Researcher: The target is an acyl carrier protein from Streptomyces, possibly a single domain of it: MTNVDMRISDILTGKLDVDPADVTPGASFEDLGLDSLAIVEFTEILQETFEVTFTDDDVSEVDSLADVSTLLRRRGVDV

The starting binder is a nanobody, numbered sequentially along its chain: DVQLVESGGGSVQAGGSLRLSCAASGRTDSIDVMAWFRQAPGKEREFVVAINRESGRTSYADSVKGRFTISVDNAKDTVYLQMNSLKPEDTAVYYCAAIIRENRGALLKYYWGLGTQVTVSS

Computed backbone of the complex, before any changes:
């Protein structure tokens, strides 16, 4: 489990009330029980936490925690 | 496609109030979330508030919590932002956004208005 994965998990469980048991590698946003508002909240928290900006295209292509990790690395976030 | 038209911006003294409106048209049945963002000169766009149209659940940025209130009139496909106790740091162009969840999955698509200027003088 990477440093980025741990930080993402902390956001989900600490700020978005996701059940820790649902936070598994590669979990989709549907698996995590996130509605559209929670996904908006999540992407805004990610951008603030990691000091990056996501384009609309970036957000439209992200469906899982693996996708989030990949996007963050592309935007220069270290593990 | 979704079109969004903001209105209600203007100039006000610190401590004052403004009410913004955003009317949506087009594929409005598909809109899950309506939101307000803002962008001050030389700064990145900032999340302000969002509302889930079906549940009424809201999310506010900490900087506006307790001062701003979002509401929606689903019959008119219109969202409102009541802004009270305005501060000079609230000065920005305010953008309405509509968020649609495409493909029955987690993929979100954002539609943006052209923005409305809010200016708060000390």
């Amino acid at each position: 489990m990477t440093n980025v994965d741990m930080r993402i998990s902390d956001i989900l469980t600490g700020k978005l009330d996701v059940d820790p048991a649902d936070v598994t590698p590669g979990a989709s946003f549907e698996d995590l029980g996130l509605d559209s508002l929670a996904i908006v909240e999540f992407t805004e928290i990610l951008q603030e936490t990691f000091e990056v900006t996501f384009t609309d295209d970036d957000v439209s292509e992200v469906d899982s925690l693996a996708d989030v990790s990949t996007l963050l690395r592309r935007r220069g976030v270290d593990v | 496609d979704v079109q969004l038209v903001e209105s209600g911006g203007g100039s006000v003294q610190a401590g004052g109030s403004l009410r913004l409106s955003c009317a949506a048209s087009g594929r409005t049945d598909s809109i899950d979330v309506m939101a307000w963002f803002r962008q001050a000169p030389g700064k990145e766009r900032e999340f302000v508030v969002a509302i889930n149209r079906e549940s009424g659940r809201t999310s506010y940025a900490d900087s506006v919590k307790g001062r701003f209130t979002i509401s929606v009139d689903n019959a008119k496909d219109t969202v409102y932002l009541q802004m009270n106790s305005l501060k000079p740091e609230d000065t920005a162009v305010y953008y309405c956004a509509a968020i649609i969840r495409e493909n029955r999955g987690a993929l979100l698509k954002y539609y943006w208005g052209l923005g409305t200027q809010v200016t708060v003088s000390s």

Where do they meet?

Modeller: Nothing here is measured; all structures and effects on binding are computed. The site centres on the target's helix from Ser36 to Glu44 and its stretch from Asp56 to Asp63. The binder's CDR1 meets target Ser36, CDR2 meets Asp35, Leu37 and Glu41, and CDR3 lies against Ile39, Val40 and Val59. Framework residues reach target Glu44 and Asp56.

Researcher: Do the binder substitutions p.Ile99Thr, p.Leu108Pro and p.Lys109Pro, all in CDR3, give the target a stronger partner?

Modeller: No, a far weaker one is predicted. Ile99 packs against target Val40, and Leu108 against Ser36 and Ile39, whereas threonine and the two prolines only graze the target. The pose shifts too. Less hydrophobic contact and a constrained backbone may both contribute.

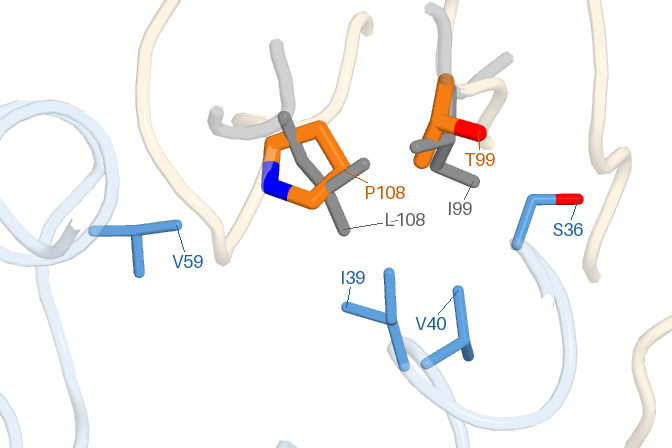
Binder p.Leu108Pro and p.Ile99Thr near target Ile39 and Val40, with old side chains gray, new ones orange and target residues blue. Dashes in these pictures mark polar contacts in a single prediction; some don't hold up in repeat predictions, and the text doesn't count them.

Researcher: Which way do p.Ser59Arg in CDR2, p.Ala106Trp and p.Leu107Thr shift affinity?

Modeller: Downward, by prediction. Arg59 trades a hydrogen bond to target Glu41 for a salt bridge, while Thr107 gives up most of leucine's packing. Trp106 reaches beyond target Phe29 to Leu46, Phe54 and Val68. These probably belong to the core, so the extra contact may mean intrusion.

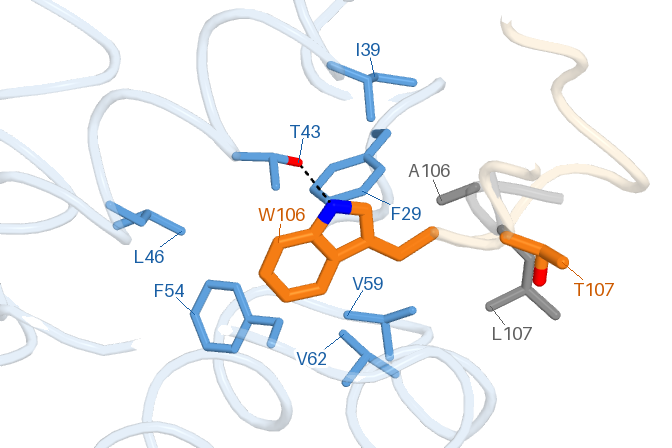
Binder p.Ala106Trp and p.Leu107Thr near target Phe29, Leu46 and Phe54, with the old binder laid onto the new pose.

Researcher: True or false: p.Asn52Leu in CDR2 with p.Leu107Arg costs some binding.

Modeller: False; predicted binding improves, making this the best design so far. Arg107 keeps the packing against target Ser60, Glu61 and Asp63 and adds a salt bridge to Asp63, plausibly suiting that acidic patch. Leu52 gives up a hydrogen bond to target Asp35 but offers Leu37 a hydrophobic neighbour. Both carry forward.

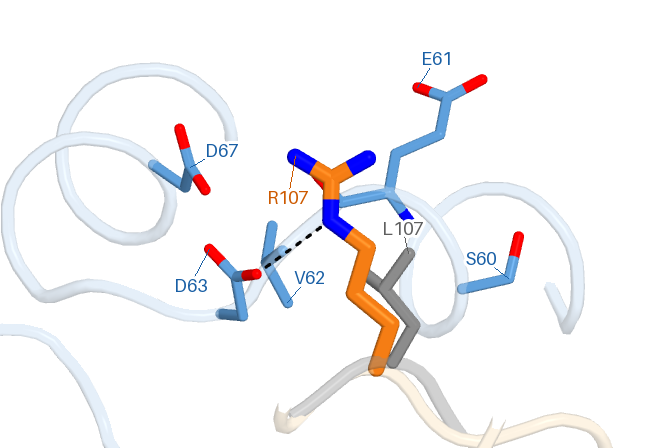
Binder p.Leu107Arg near target Ser60, Glu61 and Asp63.

Researcher: Do p.Leu52Arg, with p.Arg101Tyr and p.Tyr110Glu in CDR3, tighten or loosen the complex?

Modeller: They loosen the modelled complex greatly, leaving no reliable pose. Beforehand, Leu52 rests on target Leu37, while Arg101 and Tyr110 touch only lightly. Putting charges beside target Leu37 and Val59 could be costly, but there are no new contacts to judge by.

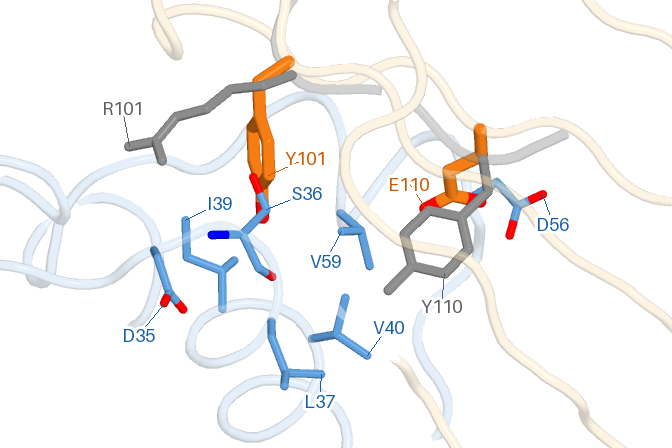
Binder p.Arg101Tyr and p.Tyr110Glu laid onto the earlier pose, near target Ser36, Asp56 and Val59.

Researcher: Would you keep or drop p.Arg107Leu with p.Leu108Pro?

Modeller: Drop them; predicted binding suffers. Leu107 forfeits the salt bridge to target Asp63 and settles against Phe29, Val59 and Val62. Pro108 holds target Ile39 but loses Ser36, and the framework's Trp112 lets go of target Asp56.

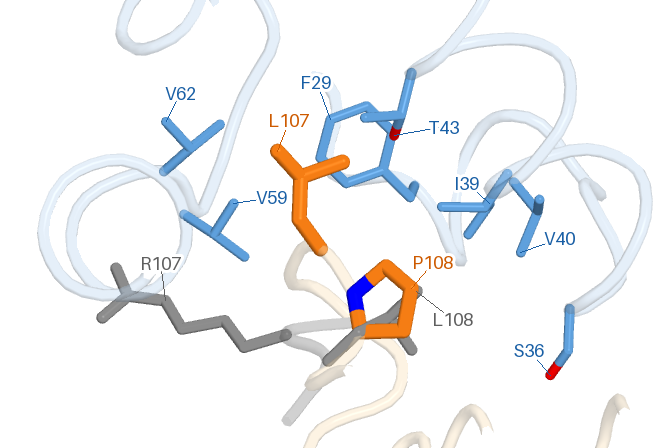
Binder p.Arg107Leu and p.Leu108Pro near target Phe29, Ile39 and Val62.

Researcher: Do p.Leu52Ile and p.Arg101Asn make a stronger partner than the best design so far?

Modeller: No, an equivalent one is predicted, so Leu52 and Arg101 stay. Isoleucine still covers target Leu37 and adds Asp35, suggesting either hydrophobic shape fits. Asn101 merely brushes target Ser36, but the arginine has little contact to lose.

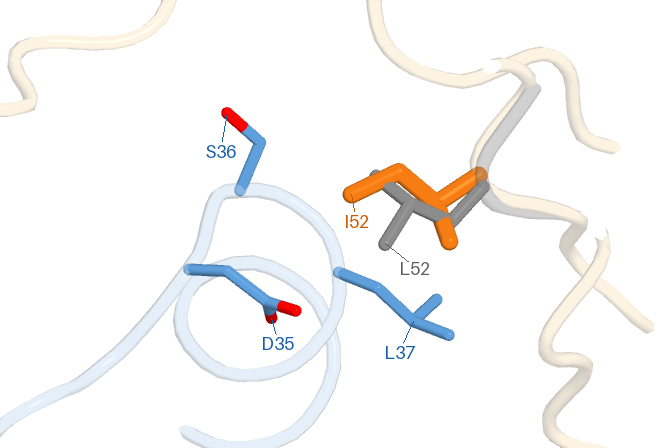
Binder p.Leu52Ile near target Asp35, Ser36 and Leu37.

Researcher: Where does affinity go with p.Asp32Asn in CDR1 and p.Ser59Asp?

Modeller: Down, in the prediction. Ser59 hydrogen-bonds to target Glu41, whereas aspartate puts a negative charge beside that carboxylate, probably repelling it. Asn32 stays against target Ser36 but loses its hydrogen bond, which may add to the cost.

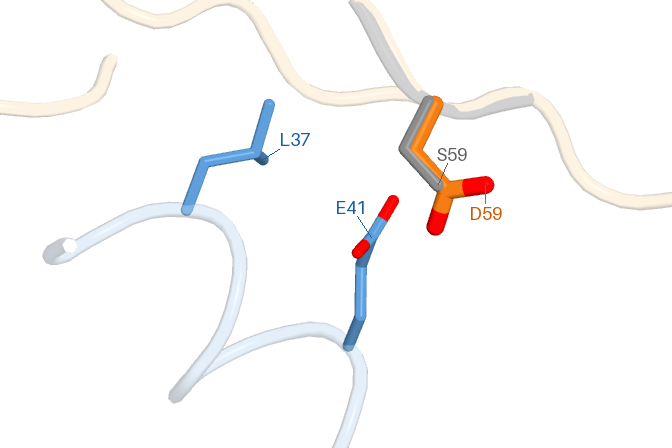
Binder p.Ser59Asp near target Leu37 and Glu41.

Researcher: True or false: p.Arg107Lys with p.Leu108Tyr sacrifices binding.

Modeller: True, binding is predicted to fall. Lysine preserves the salt bridge to target Asp63 but not arginine's packing along Ser60, Glu61 and Asp63, so charge alone may not suffice. Tyr108 meets target Ser36 and Ile39 just as leucine does, leaving its part unclear.

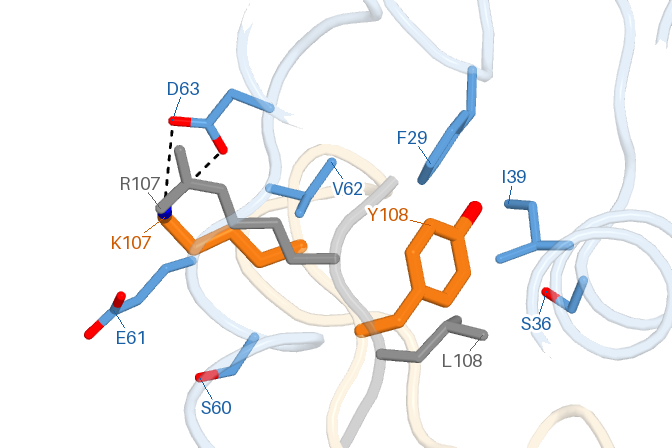
Binder p.Leu108Tyr and p.Arg107Lys near target Ser36, Ile39 and Asp63.

Researcher: Is the complex tighter or looser with p.Arg101Thr, p.Asn103Thr and p.Ala106Gly, all in CDR3?

Modeller: Tighter in the model, and this becomes the best design so far. Thr101 replaces arginine's glancing contacts with a hydrogen bond to target Ser36, although binder Asp32 loses its own. Gly106 gives up alanine's packing on target Phe29, perhaps letting the loop settle differently. Position 103 has no steady contact before or after. All three carry forward, with the credit unresolved.

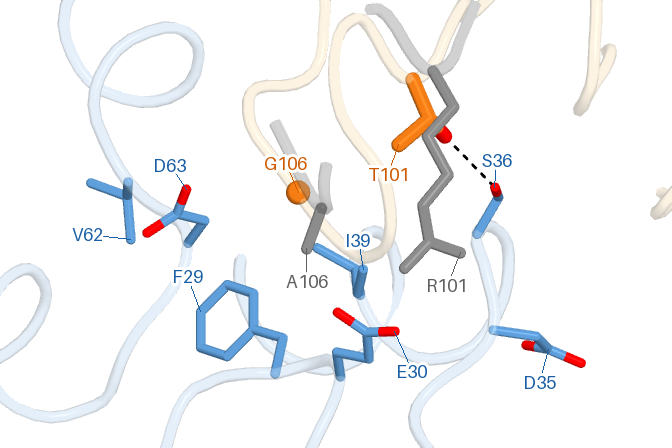
Binder p.Ala106Gly and p.Arg101Thr near target Phe29 and Ser36.

Researcher: Keep or drop p.Gly106Ala, p.Arg107Phe and p.Leu108Val?

Modeller: Drop them; predicted binding suffers badly. Ala106 adds no firm contact. Phe107 abandons target Asp63 for Phe29, Phe42, Leu46 and Phe54, again suggesting intrusion into the core. The shorter Val108 retains target Ile39 and Val40 but loses Val59, including a backbone hydrogen bond.

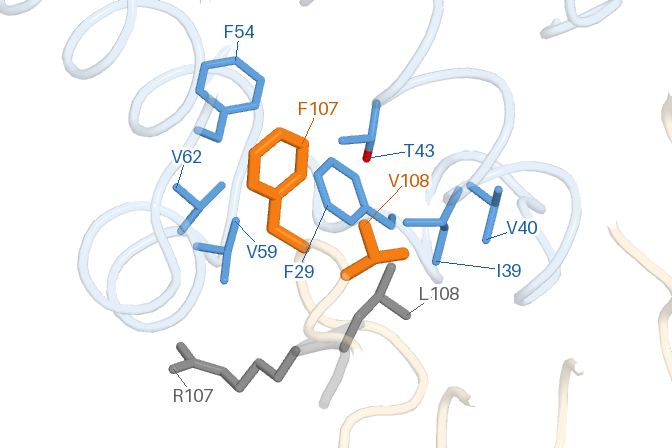
Binder p.Arg107Phe and p.Leu108Val near target Phe29, Ile39 and Phe54, with the old binder laid onto the new pose.

Researcher: Does the target get a stronger partner from p.Val33Ile in CDR1 with p.Tyr110Asn?

Modeller: No, a much weaker one is expected, with no dependable pose. Val33 sits against target Ser36 and Leu37, and Tyr110 against Val59. Isoleucine might crowd the first spot, and small, polar asparagine might leave the second uncovered.

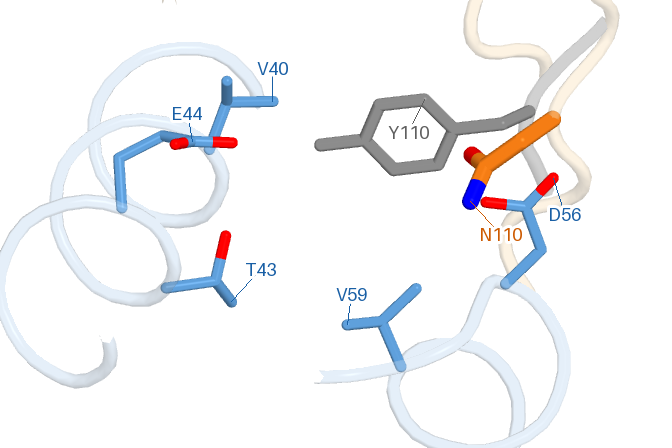
Binder p.Tyr110Asn laid onto the earlier pose, near target Asp56 and Val59.

Researcher: Predict the shift in affinity for p.Arg57Leu in CDR2 with p.Leu108Ile.

Modeller: Affinity likely drops sharply. Arg57 forms salt bridges with target Asp35 and Glu41 while lying against Leu37, and leucine preserves only the packing. Ile108 loses target Val40 and the backbone bond to Val59. New backbone bonds from binder Gly105 to target Phe29 and Glu30 apparently cannot compensate.

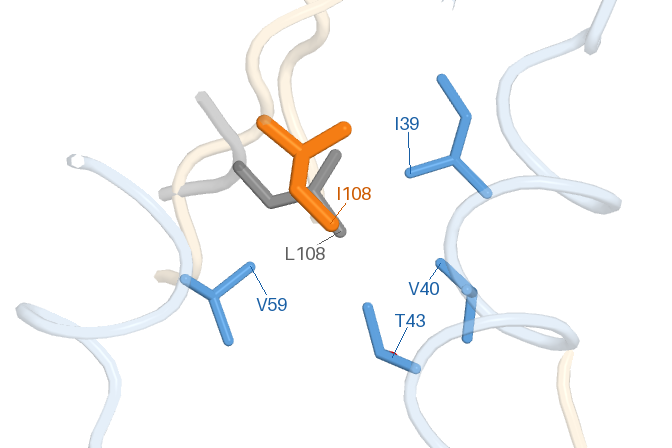
Binder p.Leu108Ile near target Ile39, Val40 and Val59.

Researcher: True or false: p.Ser59Phe, with p.Arg104Asn and p.Arg107Trp in CDR3, costs binding.

Modeller: True, and the predicted loss is large. Phe59 cannot hydrogen-bond to target Glu41, and Asn104 loses arginine's faint contact with Glu30. Trp107 leaves target Asp63 and pushes in among Phe29, Phe42, Leu46 and Phe54. As with Phe107, binder Arg57 loses target Glu41 and Trp112 loses its bond to Asp56, hinting that deep insertion disturbs the wider interface.

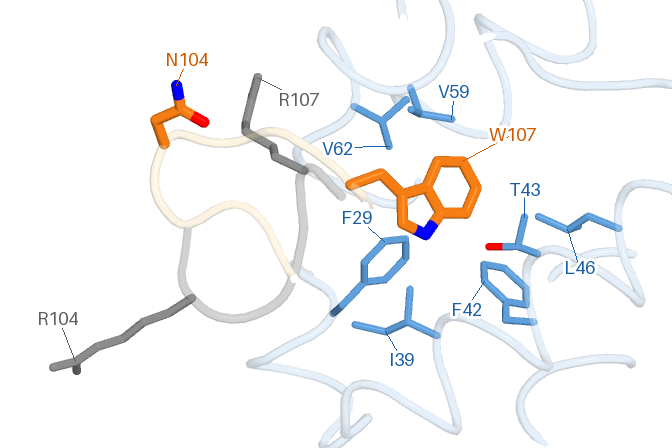
Binder p.Arg107Trp and p.Arg104Asn, with target Phe29, Phe42 and Leu46.

Researcher: Does p.Gly106Ala with p.Arg107Leu tighten or loosen things?

Modeller: The modelled complex loosens considerably. Ala106 picks up target Ser60, but Leu107 exchanges the salt bridge to Asp63 and backbone bond to Val62 for packing on Phe29, Ile39 and Val62. Binder Leu108 slips off target Val40, so the loop may sit less well.

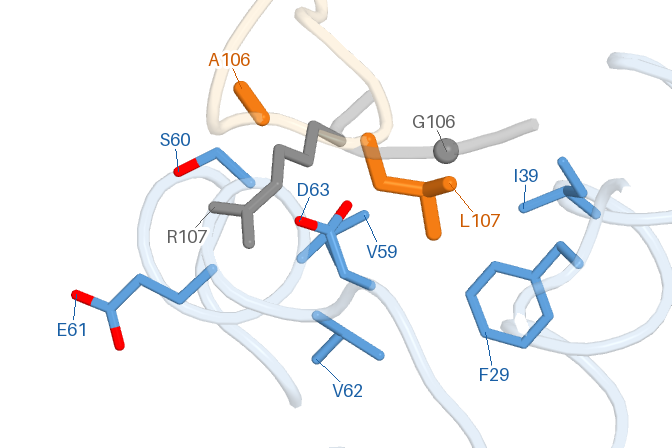
Binder p.Arg107Leu and p.Gly106Ala near target Phe29, Ser60 and Asp63.

Researcher: Would you keep p.Leu52Arg with p.Tyr110Leu?

Modeller: No; predicted binding falls steeply and no trustworthy pose emerges. Leu52's contact with target Leu37 and Tyr110's with Val59 are both at stake. Each round that loses the pose replaces Tyr110, which suggests its ring matters, though it never changes alone.

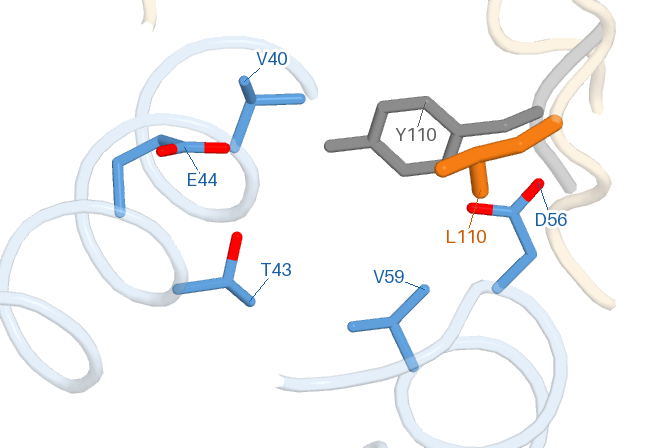
Binder p.Tyr110Leu laid onto the earlier pose, near target Val40, Asp56 and Val59.

Researcher: Do p.Ala50Gln in CDR2 and p.Arg107Leu make a stronger partner?

Modeller: No, a far weaker one by prediction, in a different pose. Ala50 just brushes target Leu37, whereas Gln50 bonds to Thr24 and the backbone of Gly26, outside the original site. Leu107 retains none of arginine's contacts. Glutamine may be too long for the original arrangement.

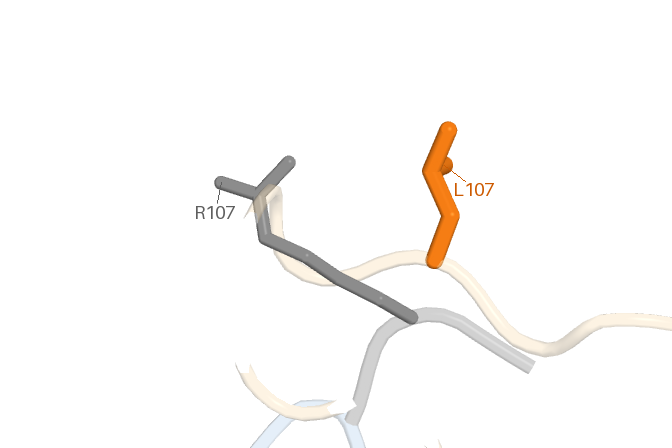
Binder p.Arg107Leu, with the old binder laid onto the new pose and no target residue close enough to draw.

Researcher: Which way does affinity move with p.Thr58Leu in CDR2, p.Gly106Asn and p.Arg107Leu?

Modeller: Far downward, in the model. Position 58 only grazes target Leu37 either way. Asn106 loses glycine's light contacts, and Leu107 skims target Ser60 and Val62 without arginine's bonds. CDR3 seems to give up contacts and get nothing back.

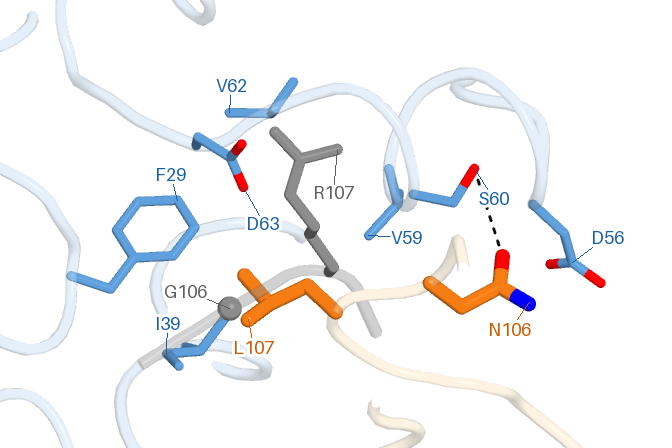
Binder p.Arg107Leu and p.Gly106Asn near target Ser60, Val62 and Asp63.

Researcher: True or false: p.Glu102Ile in CDR3 with p.Arg107Ala costs binding.

Modeller: False; predicted binding improves, and this is the best design so far. Ala107 keeps target Ser60 but surrenders the bonds to Val62 and Asp63. Glu102 has no steady contact, while isoleucine packs against target Ser60 and removes a negative charge near an acidic surface. Binder Thr103 now hydrogen-bonds to target Asp63 and Arg104 pairs with Glu30, although Arg57 loses Glu41. Arginine at 107 thus seems dispensable when neighbours engage the target's acids.

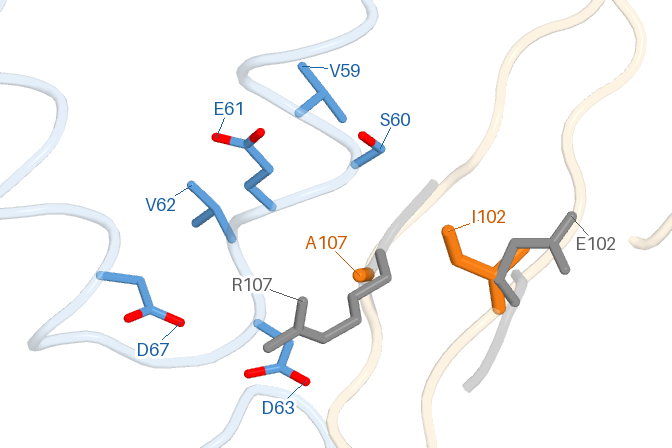
Binder p.Arg107Ala and p.Glu102Ile near target Ser60, Glu61 and Asp63.

Researcher: Do p.Leu108Pro and p.Tyr110Leu tighten or loosen the complex?

Modeller: They loosen it markedly in the prediction. Leu108's packing on target Ile39 and Val40 dwindles to glancing contact, and Leu110 leaves Val59, only brushing Asp56. Binder Ile102 and Thr103 lose their new contacts too, suggesting that positions 108 and 110 help support the loop.

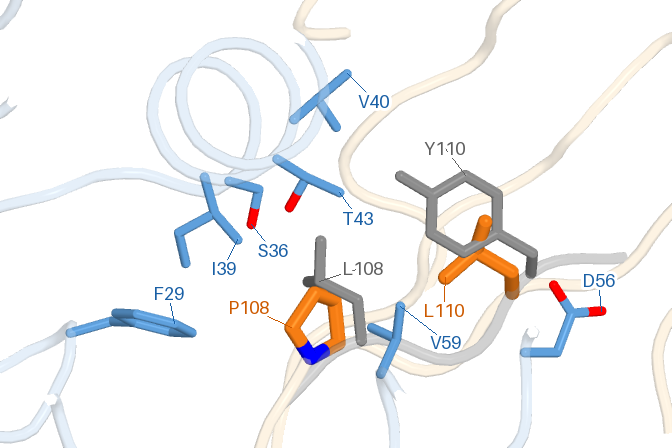
Binder p.Leu108Pro and p.Tyr110Leu near target Ile39, Val40 and Val59.

Researcher: Which design is best overall?

Modeller: The one carrying p.Asn52Leu, p.Arg101Thr, p.Glu102Ile, p.Asn103Thr, p.Ala106Gly and p.Leu107Ala. It is predicted to bind far better than the start, with a confidently modelled interface: DVQLVESGGGSVQAGGSLRLSCAASGRTDSIDVMAWFRQAPGKEREFVVAILRESGRTSYADSVKGRFTISVDNAKDTVYLQMNSLKPEDTAVYYCAAIITITRGGALKYYWGLGTQVTVSS

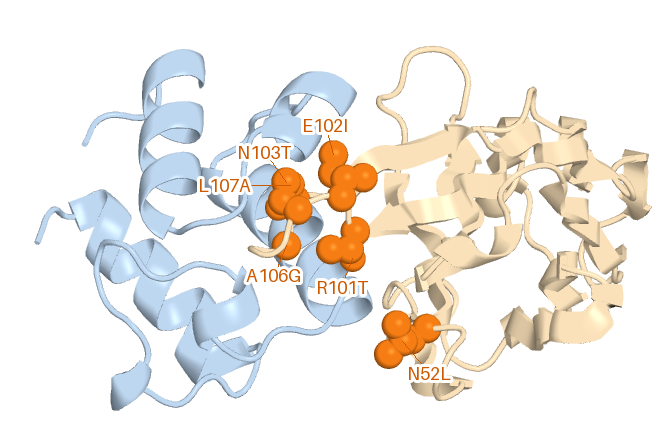
The final complex, with the target pale blue, the binder pale orange and side chains that differ from the start as orange spheres.

Researcher: What does this target want from a binder?

Modeller: The predictions favor hydrophobic cover for its exposed nonpolar residues: binder Val33 and leucine or isoleucine at 52 on target Leu37, Ile99 and Leu108 on Val40 and Ile39, and Tyr110 on Val59. The framework's Phe37 and Phe47 rest against target Glu44.

Around these, they favor positive charges and hydrogen-bond donors: binder Arg57 for target Asp35, Ser59 for Glu41, Thr101 for Ser36, Thr103 for Asp63, Arg104 for Glu30 and Trp112 for Asp56. Small Gly106 and Ala107 go well with Ile102 beside target Ser60.

They disfavor aromatic rings at 106 or 107, proline at 108, replacing Tyr110, arginine at 52 and an acid at 59. Since every substitution comes with others, these preferences are inferences from combinations.